# Reading the interface between a minibinder and a ZPR1 domain protein

The starting design is an 86-residue minibinder of four helices, set against a ZPR1 zinc finger domain-containing protein from Thermoplasmata.

Target: MLKQEEIDILKSIWKKDAENFMTCPKCGSSLTIVQLGPRVKPGVDRILYETVVECSRCSFNIKTSSFTVYGAVKDFDDETIEIASWSSTGSREVYTFNHHLDKNLLKELKSSGELVEFLIVNGYAIVVIG

Starting design: GSESEKKLKEIKRILKKVLKELNKKKKKNPEAAELIPVVKKILRAVYFALFFGSLAFLYIFFKIFGAPSEKEFKRLIKFIEKYLKQ

Modelled complex:
């Protein structure tokens, strides 16, 4: 169950989206977002959309690429995860990424073989939503 | 961590609580089932923003991948207020 203050925090996300968040964290000027064309990244059989976020005034610049992978945890260590999944053409493939995921979660997912969705950001598996 | 990261972690905690409650209700309440994808998209944006350590990246995610509509946000908040509020 949620307290009113927790509900208010969720409401504030929308109230502030246009006014407070699309400004450069270094200088306060506006950010420009450019989506680059698709490419196939070596070692990942997926089409990637890359995005550059850059400040209109200062040198702030970040390049991002992200996509999702649906699969099962095959193996992992402290820094890497192997995900048994499918290629863009439907063949079974094992993909390797870096990660910042919880080790206990990964142990459970490896043991169960459950198919889950991973968000891959700049080569890191960073979220599991089941 | 930074103030932005602390706020993102709090938003994450709240959204995971909401998602847990929606999953409990989805079999008996079709609206709960319809709201699960909305919450999941916001959670993906929060995780994206946490990776970069900046709340701005929550909105950058929405611009890149699309945001839930205002109607969807309003439905989510109304559902939370009616069924999930203490």
């Amino acid at each position: 169950m949620l307290k009113q203050e927790e509900i208010d925090i969720l409401k504030s996300i929308w109230k502030k989206d246009a006014e407070n968040f699309m400004t450069c964290p270094k200088c306060g000027s506006s950010l420009t977002i450019v989506q680059l064309g698709p490419r196939v990244k070596p070692g990942v059989d997926r089409i990637l959309y890359e995005t550059v976020v850059e400040c209109s005034r200062c040198s702030f610049n970040i390049k991002t690429s992200s996509f999702t992978v649906y699969g099962a945890v095959k193996d992992f260590d402290d820094e890497t995860i192997e995900i048994a999944s499918w290629s863009s053409t439907g063949s079974r493939e094992v993909y390797t990424f870096n990660h910042h995921l919880d080790k206990n979660l990964l142990k459970e997912l490896k043991s169960s073989g459950e198919l889950v969705e991973f968000l891959i950001v700049n080569g890191y598996a960073i979220v599991v939503i089941g | 961590g930074s103030e932005s990261e602390k706020k993102l972690k709090e938003i994450k905690r709240i959204l995971k609580k909401v998602l847990k409650e929606l999953n409990k209700k989805k079999k008996k309440n079709p609206e709960a089932a319809e709201l699960i994808p909305v919450v999941k998209k916001i959670l993906r944006a929060v995780y994206f923003a946490l990776f970069f350590g900046s709340l701005a990246f929550l909105y950058i995610f929405f611009k890149i991948f699309g945001a839930p509509s205002e109607k969807e946000f309003k439905r989510l908040i109304k559902f939370i207020e009616k069924y999930l509020k203490q």

The binder's first and fourth helices flank the target's N-terminal helix. Its second helix lays aromatic side chains on the target's strands, and its third reaches target F21, M22 and I33. Every structure here is computed, as is every verdict on whether binding rises, falls or holds.

## A56K and Q86E

Binder A56, in helix 3, grazes target F21. The terminal Q86 rests on target M1 and L2, with a backbone hydrogen bond to L2. Does this variant retain, exceed or fall short of the starting design's predicted binding?

It falls short. E86 keeps the same contacts, while K56 only brushes target F21, T23 and P25, and binder I60 loses target I33 and V53. The long lysine may unsettle helix 3, though either replacement could be responsible.

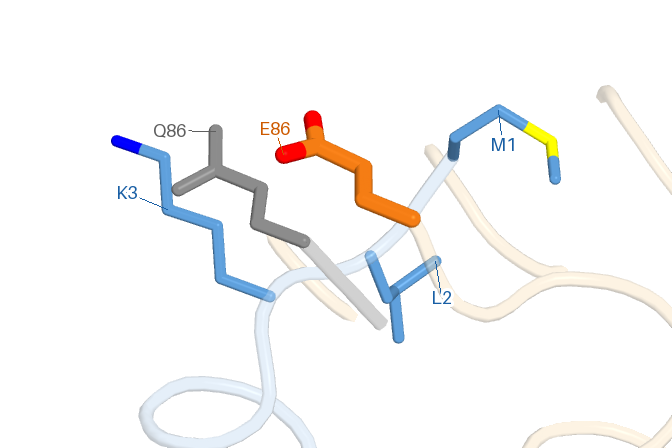
Q86E beside target M1, L2 and K3, with the old side chain gray, the new one orange and target residues blue. Dashes in these pictures mark polar contacts in a single prediction; the description keeps to bonds found in a majority of the models.

## I11W and F73M

Binder I11, in helix 1, lies against target I13, and F73, in helix 4, against target W14. Does this variant enhance predicted binding?

No, it reduces it. Both new residues keep those partners, but binder F48, F52 and I64 each lose some packing on the target's strands. Reshaping these hydrophobic side chains may shift how the bundle sits.

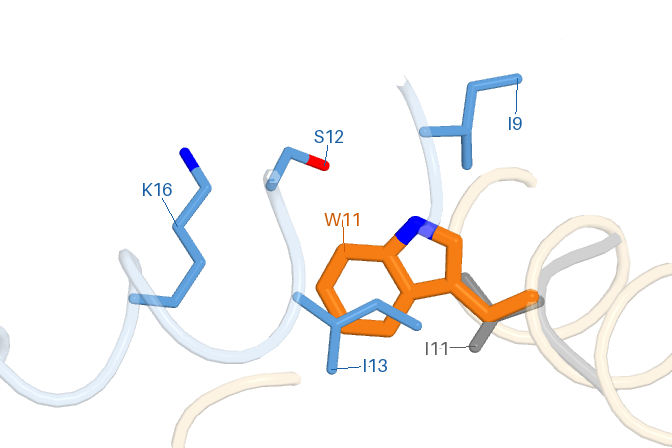
I11W with target I9, S12, I13 and K16.

## F52E and Y83K

Binder F52, in helix 2, covers target I62, T64 and V121, while Y83, in helix 4, skims target M1. Determine whether predicted binding rises.

No, it falls. K83 still skims M1, but E52 hardly reaches I62 and T64, and binder R44 loses its salt bridge to target E117. A carboxylate is probably a poor substitute for a ring on this largely nonpolar patch.

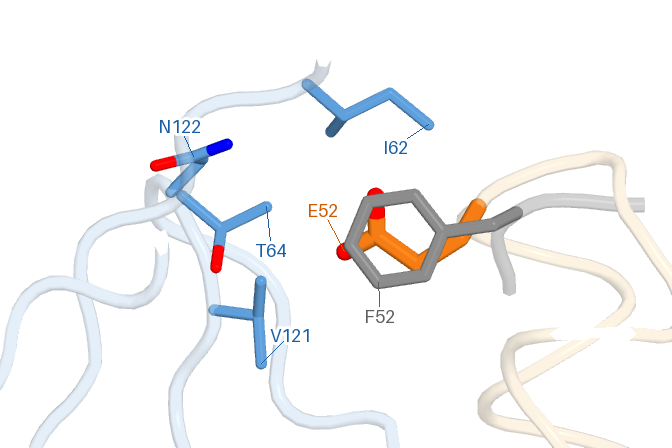
F52E with target I62, T64, V121 and N122.

## R44K and K63M

Binder R44, in helix 2, pairs with target E117 and lies along target I129. K63, in helix 3, contacts target I33. What do the replacements do to predicted affinity?

They lower it. M63 keeps I33, and K44 keeps the salt bridge but loses I129. Arginine may supply useful packing as well as charge, although the charge removed at 63 could also matter.

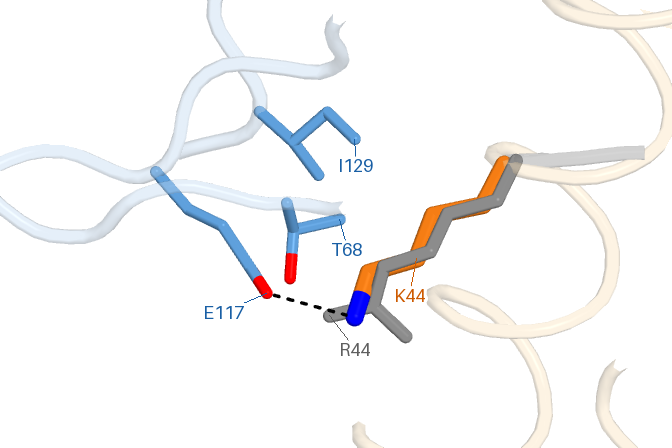
R44K with target T68, E117 and I129.

## Y47L and Y83H

Binder Y47, in helix 2, rests on target V127, and Y83 lightly touches target M1. Is predicted binding up, down or flat?

Down. Both contacts persist, while binder F48 loses target T64. Leucine may cover the strand less well than a ring, but the contacts offer no clear explanation.

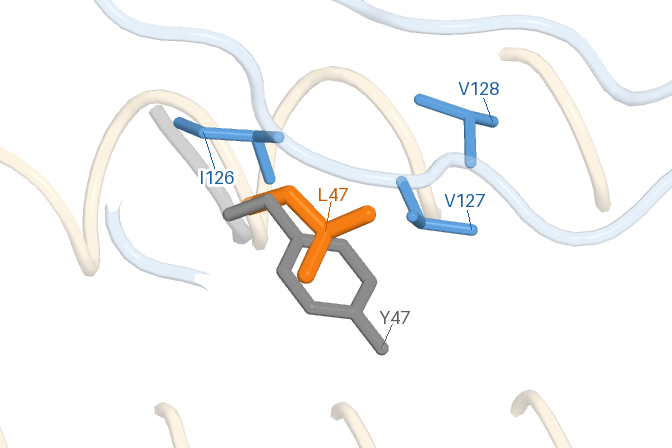
Y47L with target I126, V127 and V128.

## G1S and K25R

Neither binder G1, at the chain's start, nor K25, in helix 1, touches the target steadily. Is this variant expected to keep, gain or lose binding?

It is likely to gain, and both replacements are carried forward. S1 still has no steady partner, and R25 just reaches target M1. So little new contact does not explain the improvement.

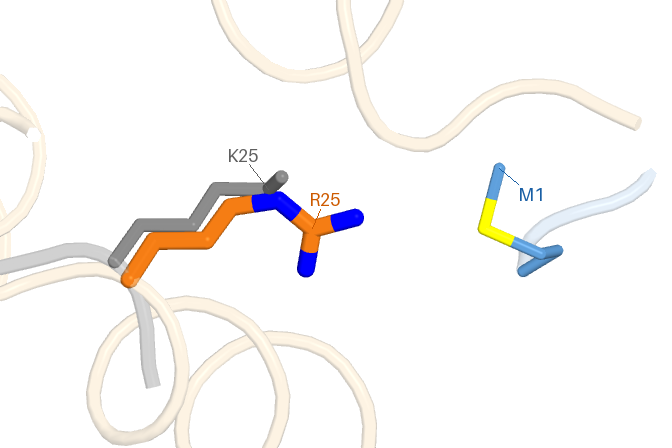
K25R with target M1.

## I14V and E81L

Binder I14, in helix 1, nestles against target E6, I9 and L10. E81, in helix 4, contacts target I7 and forms a salt bridge with target K11. Does this variant retain, exceed or fall short of the predicted binding of the best design so far?

It roughly retains it and is not adopted. V14 gives up I9, which binder E10 picks up, and L81 keeps I7 without the salt bridge. That charge pair appears dispensable, at least in this combination.

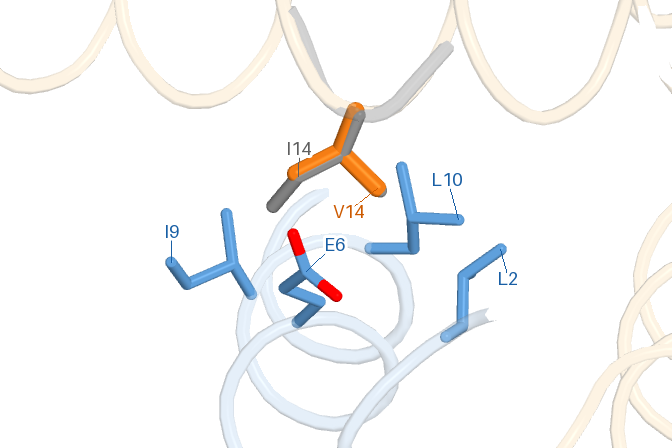
I14V with target L2, E6, I9 and L10.

## Y59L and E81P

Binder Y59, in helix 3, donates a hydrogen bond to the backbone of target I13 and packs against target K15, A18 and F21. E81 meets target I7 and K11. Does this variant enhance predicted binding?

No, it reduces it. L59 contacts target A18, F21 and M22 but has no hydroxyl for the hydrogen bond. P81 scarcely touches I7, and proline may distort helix 4. Either could account for the drop.

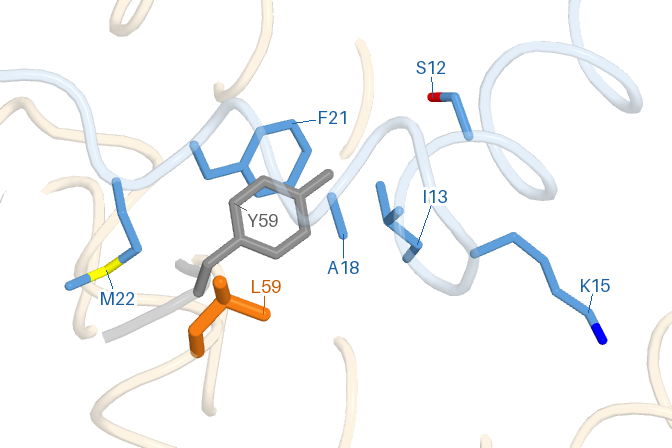
Y59L with target S12, I13, K15, A18, F21 and M22.

## F48L and K63E

Binder F48, in helix 2, sits on target T64 and V121. In the best design so far, K63 contacts target I33 and forms a salt bridge with target E19. Determine whether predicted binding rises.

No, it falls sharply. L48 trades T64 for target L119, E63 lies on target M22 and I33 without the salt bridge, and binder R44 loses target E117 and I129. A smaller side chain on the strands and a negative charge near E19 plausibly both hurt.

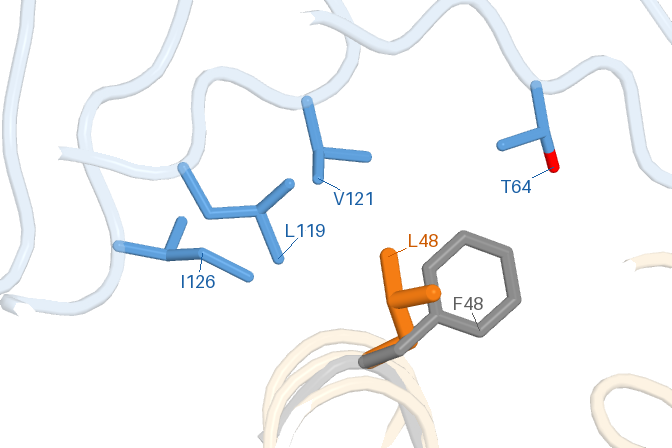
F48L with target T64, L119, V121 and I126.

## R13K and E70K

Binder R13, in helix 1, forms a salt bridge with target E6, and E70, in helix 4, leans on target W14. What do the replacements do to predicted affinity?

They lower it. K13 has no steady partner, K70 only grazes W14, and the salt bridge from binder K63 to target E19 disappears. The cost may come from several weakened contacts together.

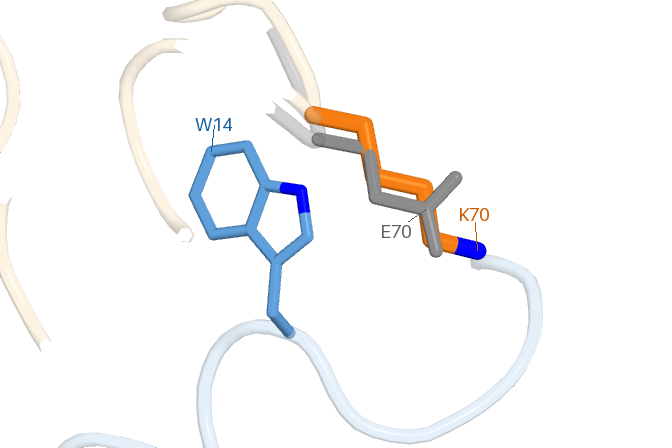
E70K with target W14.

## F52Y and L84K

Binder F52 covers target I62, T64 and V121. L84, in helix 4, makes a backbone hydrogen bond with target L2. Is predicted binding up, down or flat?

Far down. Y52 hydrogen-bonds to T64 but loses the phenylalanine's packing. K84 leaves L2 to contact target I7 and hydrogen-bond to target Q4. The new polar bonds apparently cannot repay these losses. As with F52E, the patch seems to prefer a nonpolar partner, though neither replacement at 52 is tested alone.

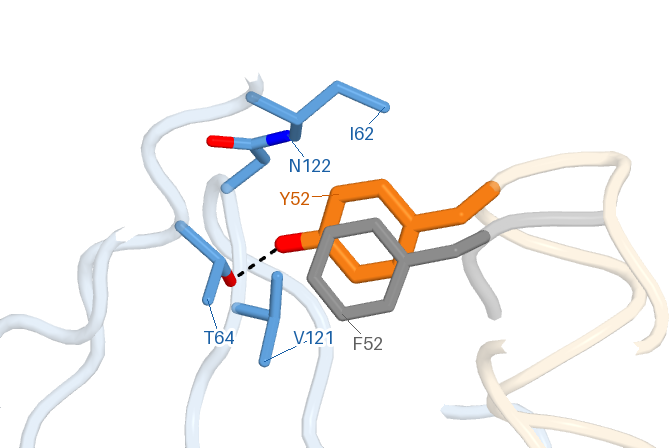
F52Y with target I62, T64, V121 and N122.

## F73A and L84M

Binder F73 now packs against target K11 and W14, and L84 has its backbone bond to target L2. Is this variant expected to keep, gain or lose binding?

It is likely to lose. M84 preserves the bond and adds packing on L2, but A73 reaches only W14. Together with F73M, this suggests that the ring fills the space beside the target's helix better than either substitute.

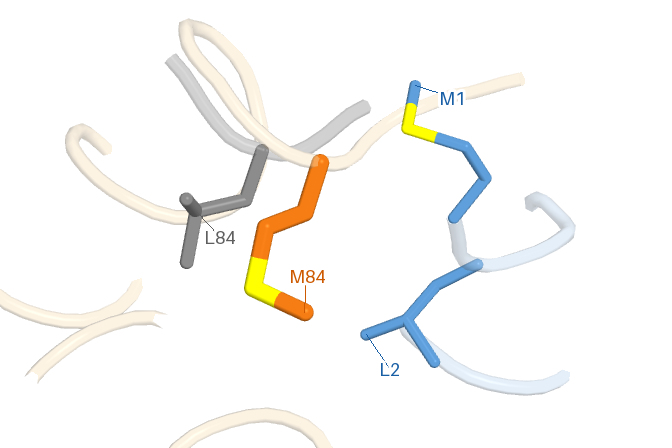
L84M with target M1 and L2.

## R44S and A56K

Binder R44 engages target E117 and I129, and A56 now sits against target M22. Does this variant retain, exceed or fall short of the predicted binding of the best design so far?

It falls far short. S44 touches target V127 but loses both former partners, and K56 exchanges M22 for hydrogen bonds to target T23. Both replacements echo earlier losses, suggesting that 44 needs arginine's reach and 56 suits a small residue.

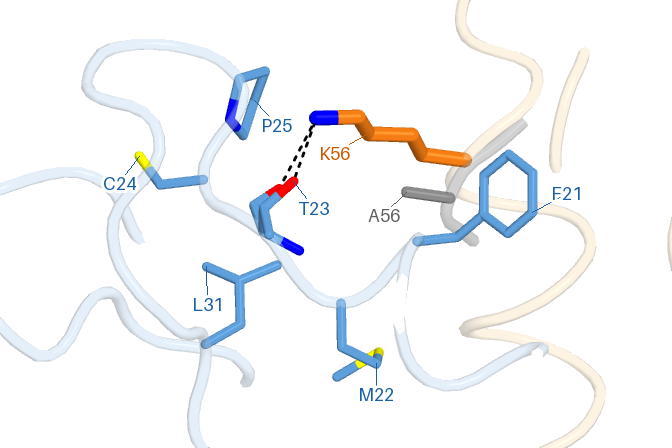
A56K with target F21, M22, T23, C24, P25 and L31.

## L15I and S69E

Binder L15, in helix 1, contacts target L10, and S69, in the loop before helix 4, brushes target W14. Does this variant enhance predicted binding?

No, it is essentially unaltered, and the variant is set aside. Both contacts remain. Isoleucine probably offers a similar nonpolar surface, while position 69 stays at the rim.

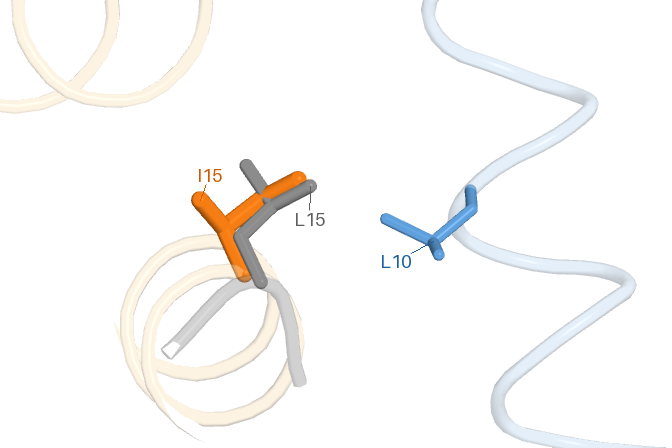
L15I with target L10.

## K40R and Y83K

Binder K40, in helix 2, lies along target I129, and Y83 skims target M1. Determine whether predicted binding rises.

No, it falls. R40 hydrogen-bonds to the backbone of target G130, but neither it nor binder R44 packs on I129 any longer. K83 still skims M1. Uncovering I129 may be the cost, although every variant that replaces Y83 also fares worse.

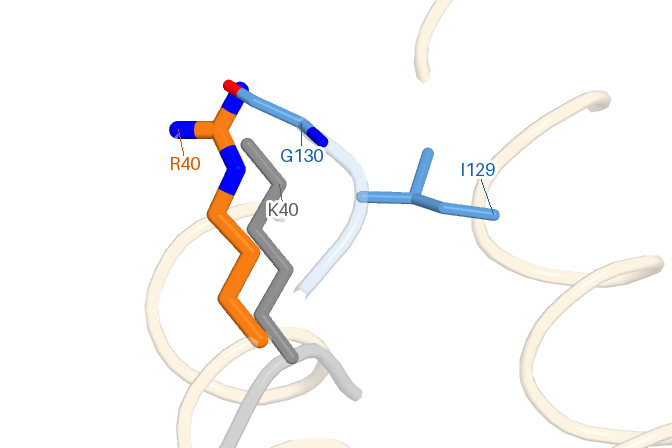
K40R with target I129 and G130.

## E10K and I60V

Binder E10, in helix 1, just reaches target I9. I60, in helix 3, fits against target M22, I33 and V53. What do the replacements do to predicted affinity?

They raise it, and both are kept. K10 packs against I9, and the smaller V60 holds the same partners. Lysine's long chain may cover I9 better, or valine may fit more easily. The gain comes despite the loss of binder R13's salt bridge to target E6, so that pair seems inessential.

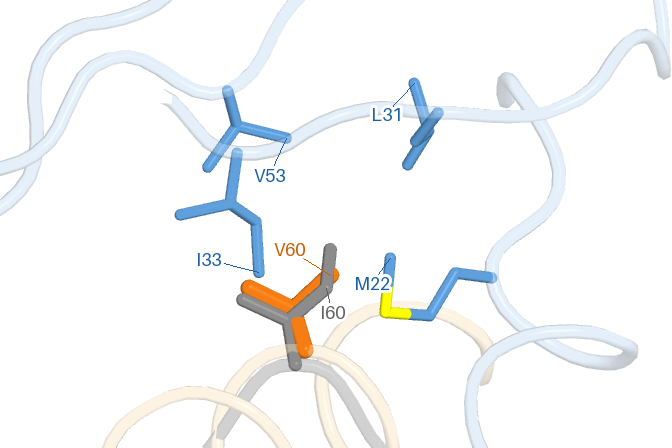
I60V with target M22, L31, I33 and V53.

## F61Y and I80A

Binder F61, in helix 3, has no steady target contact, and I80, in helix 4, presses on target I7. Is predicted binding up, down or flat?

Up, and both replacements stay. Y61 grazes target S66, and A80 only brushes target L2 and I7. Elsewhere, binder K17, I42 and R44 gain packing on target L2, I13 and L119, respectively. Less bulk at 80 may let the helices settle, but neither replacement can be credited alone.

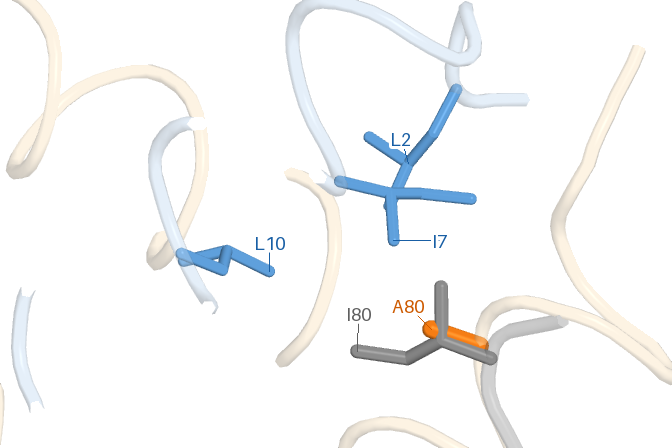
I80A with target L2, I7 and L10.

## What the predictions favor

The best design overall carries G1S, E10K, K25R, I60V, F61Y and I80A. Its predicted binding is far better than the starting design's, and its interface is modelled with confidence.

Final design: SSESEKKLKKIKRILKKVLKELNKRKKKNPEAAELIPVVKKILRAVYFALFFGSLAFLYVYFKIFGAPSEKEFKRLIKFAEKYLKQ

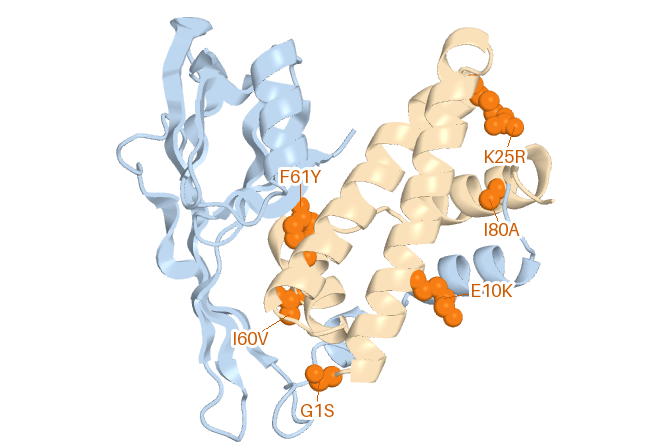
The final complex, with the target pale blue, the binder pale orange and side chains that differ from the start as orange spheres.

Because replacements come in pairs, preferences at single positions are inferences. On the target's strands, the predictions favor aromatic binder residues at 47, 48, 51 and 52, especially phenylalanines at 48 and 52 over target T64 and V121. Beside them, binder K40 and R44 cover target I129, and R44 pairs with target E117.

Around the target's N-terminal helix and the residues that follow, they favor nonpolar binder side chains at 11, 14 and 15, phenylalanine at 73, tyrosine at 59 for its backbone hydrogen bond, and lysine at 63 facing target E19. Small residues suit binder positions 56, 60 and 80, and the binder's tail keeps its backbone bonds to target L2.

The changes to avoid are polar groups at 52, lysine at 56 or 84, a short side chain at 44, a negative charge at 63, proline in helix 4, and new hydrogen bonds gained at the expense of existing packing.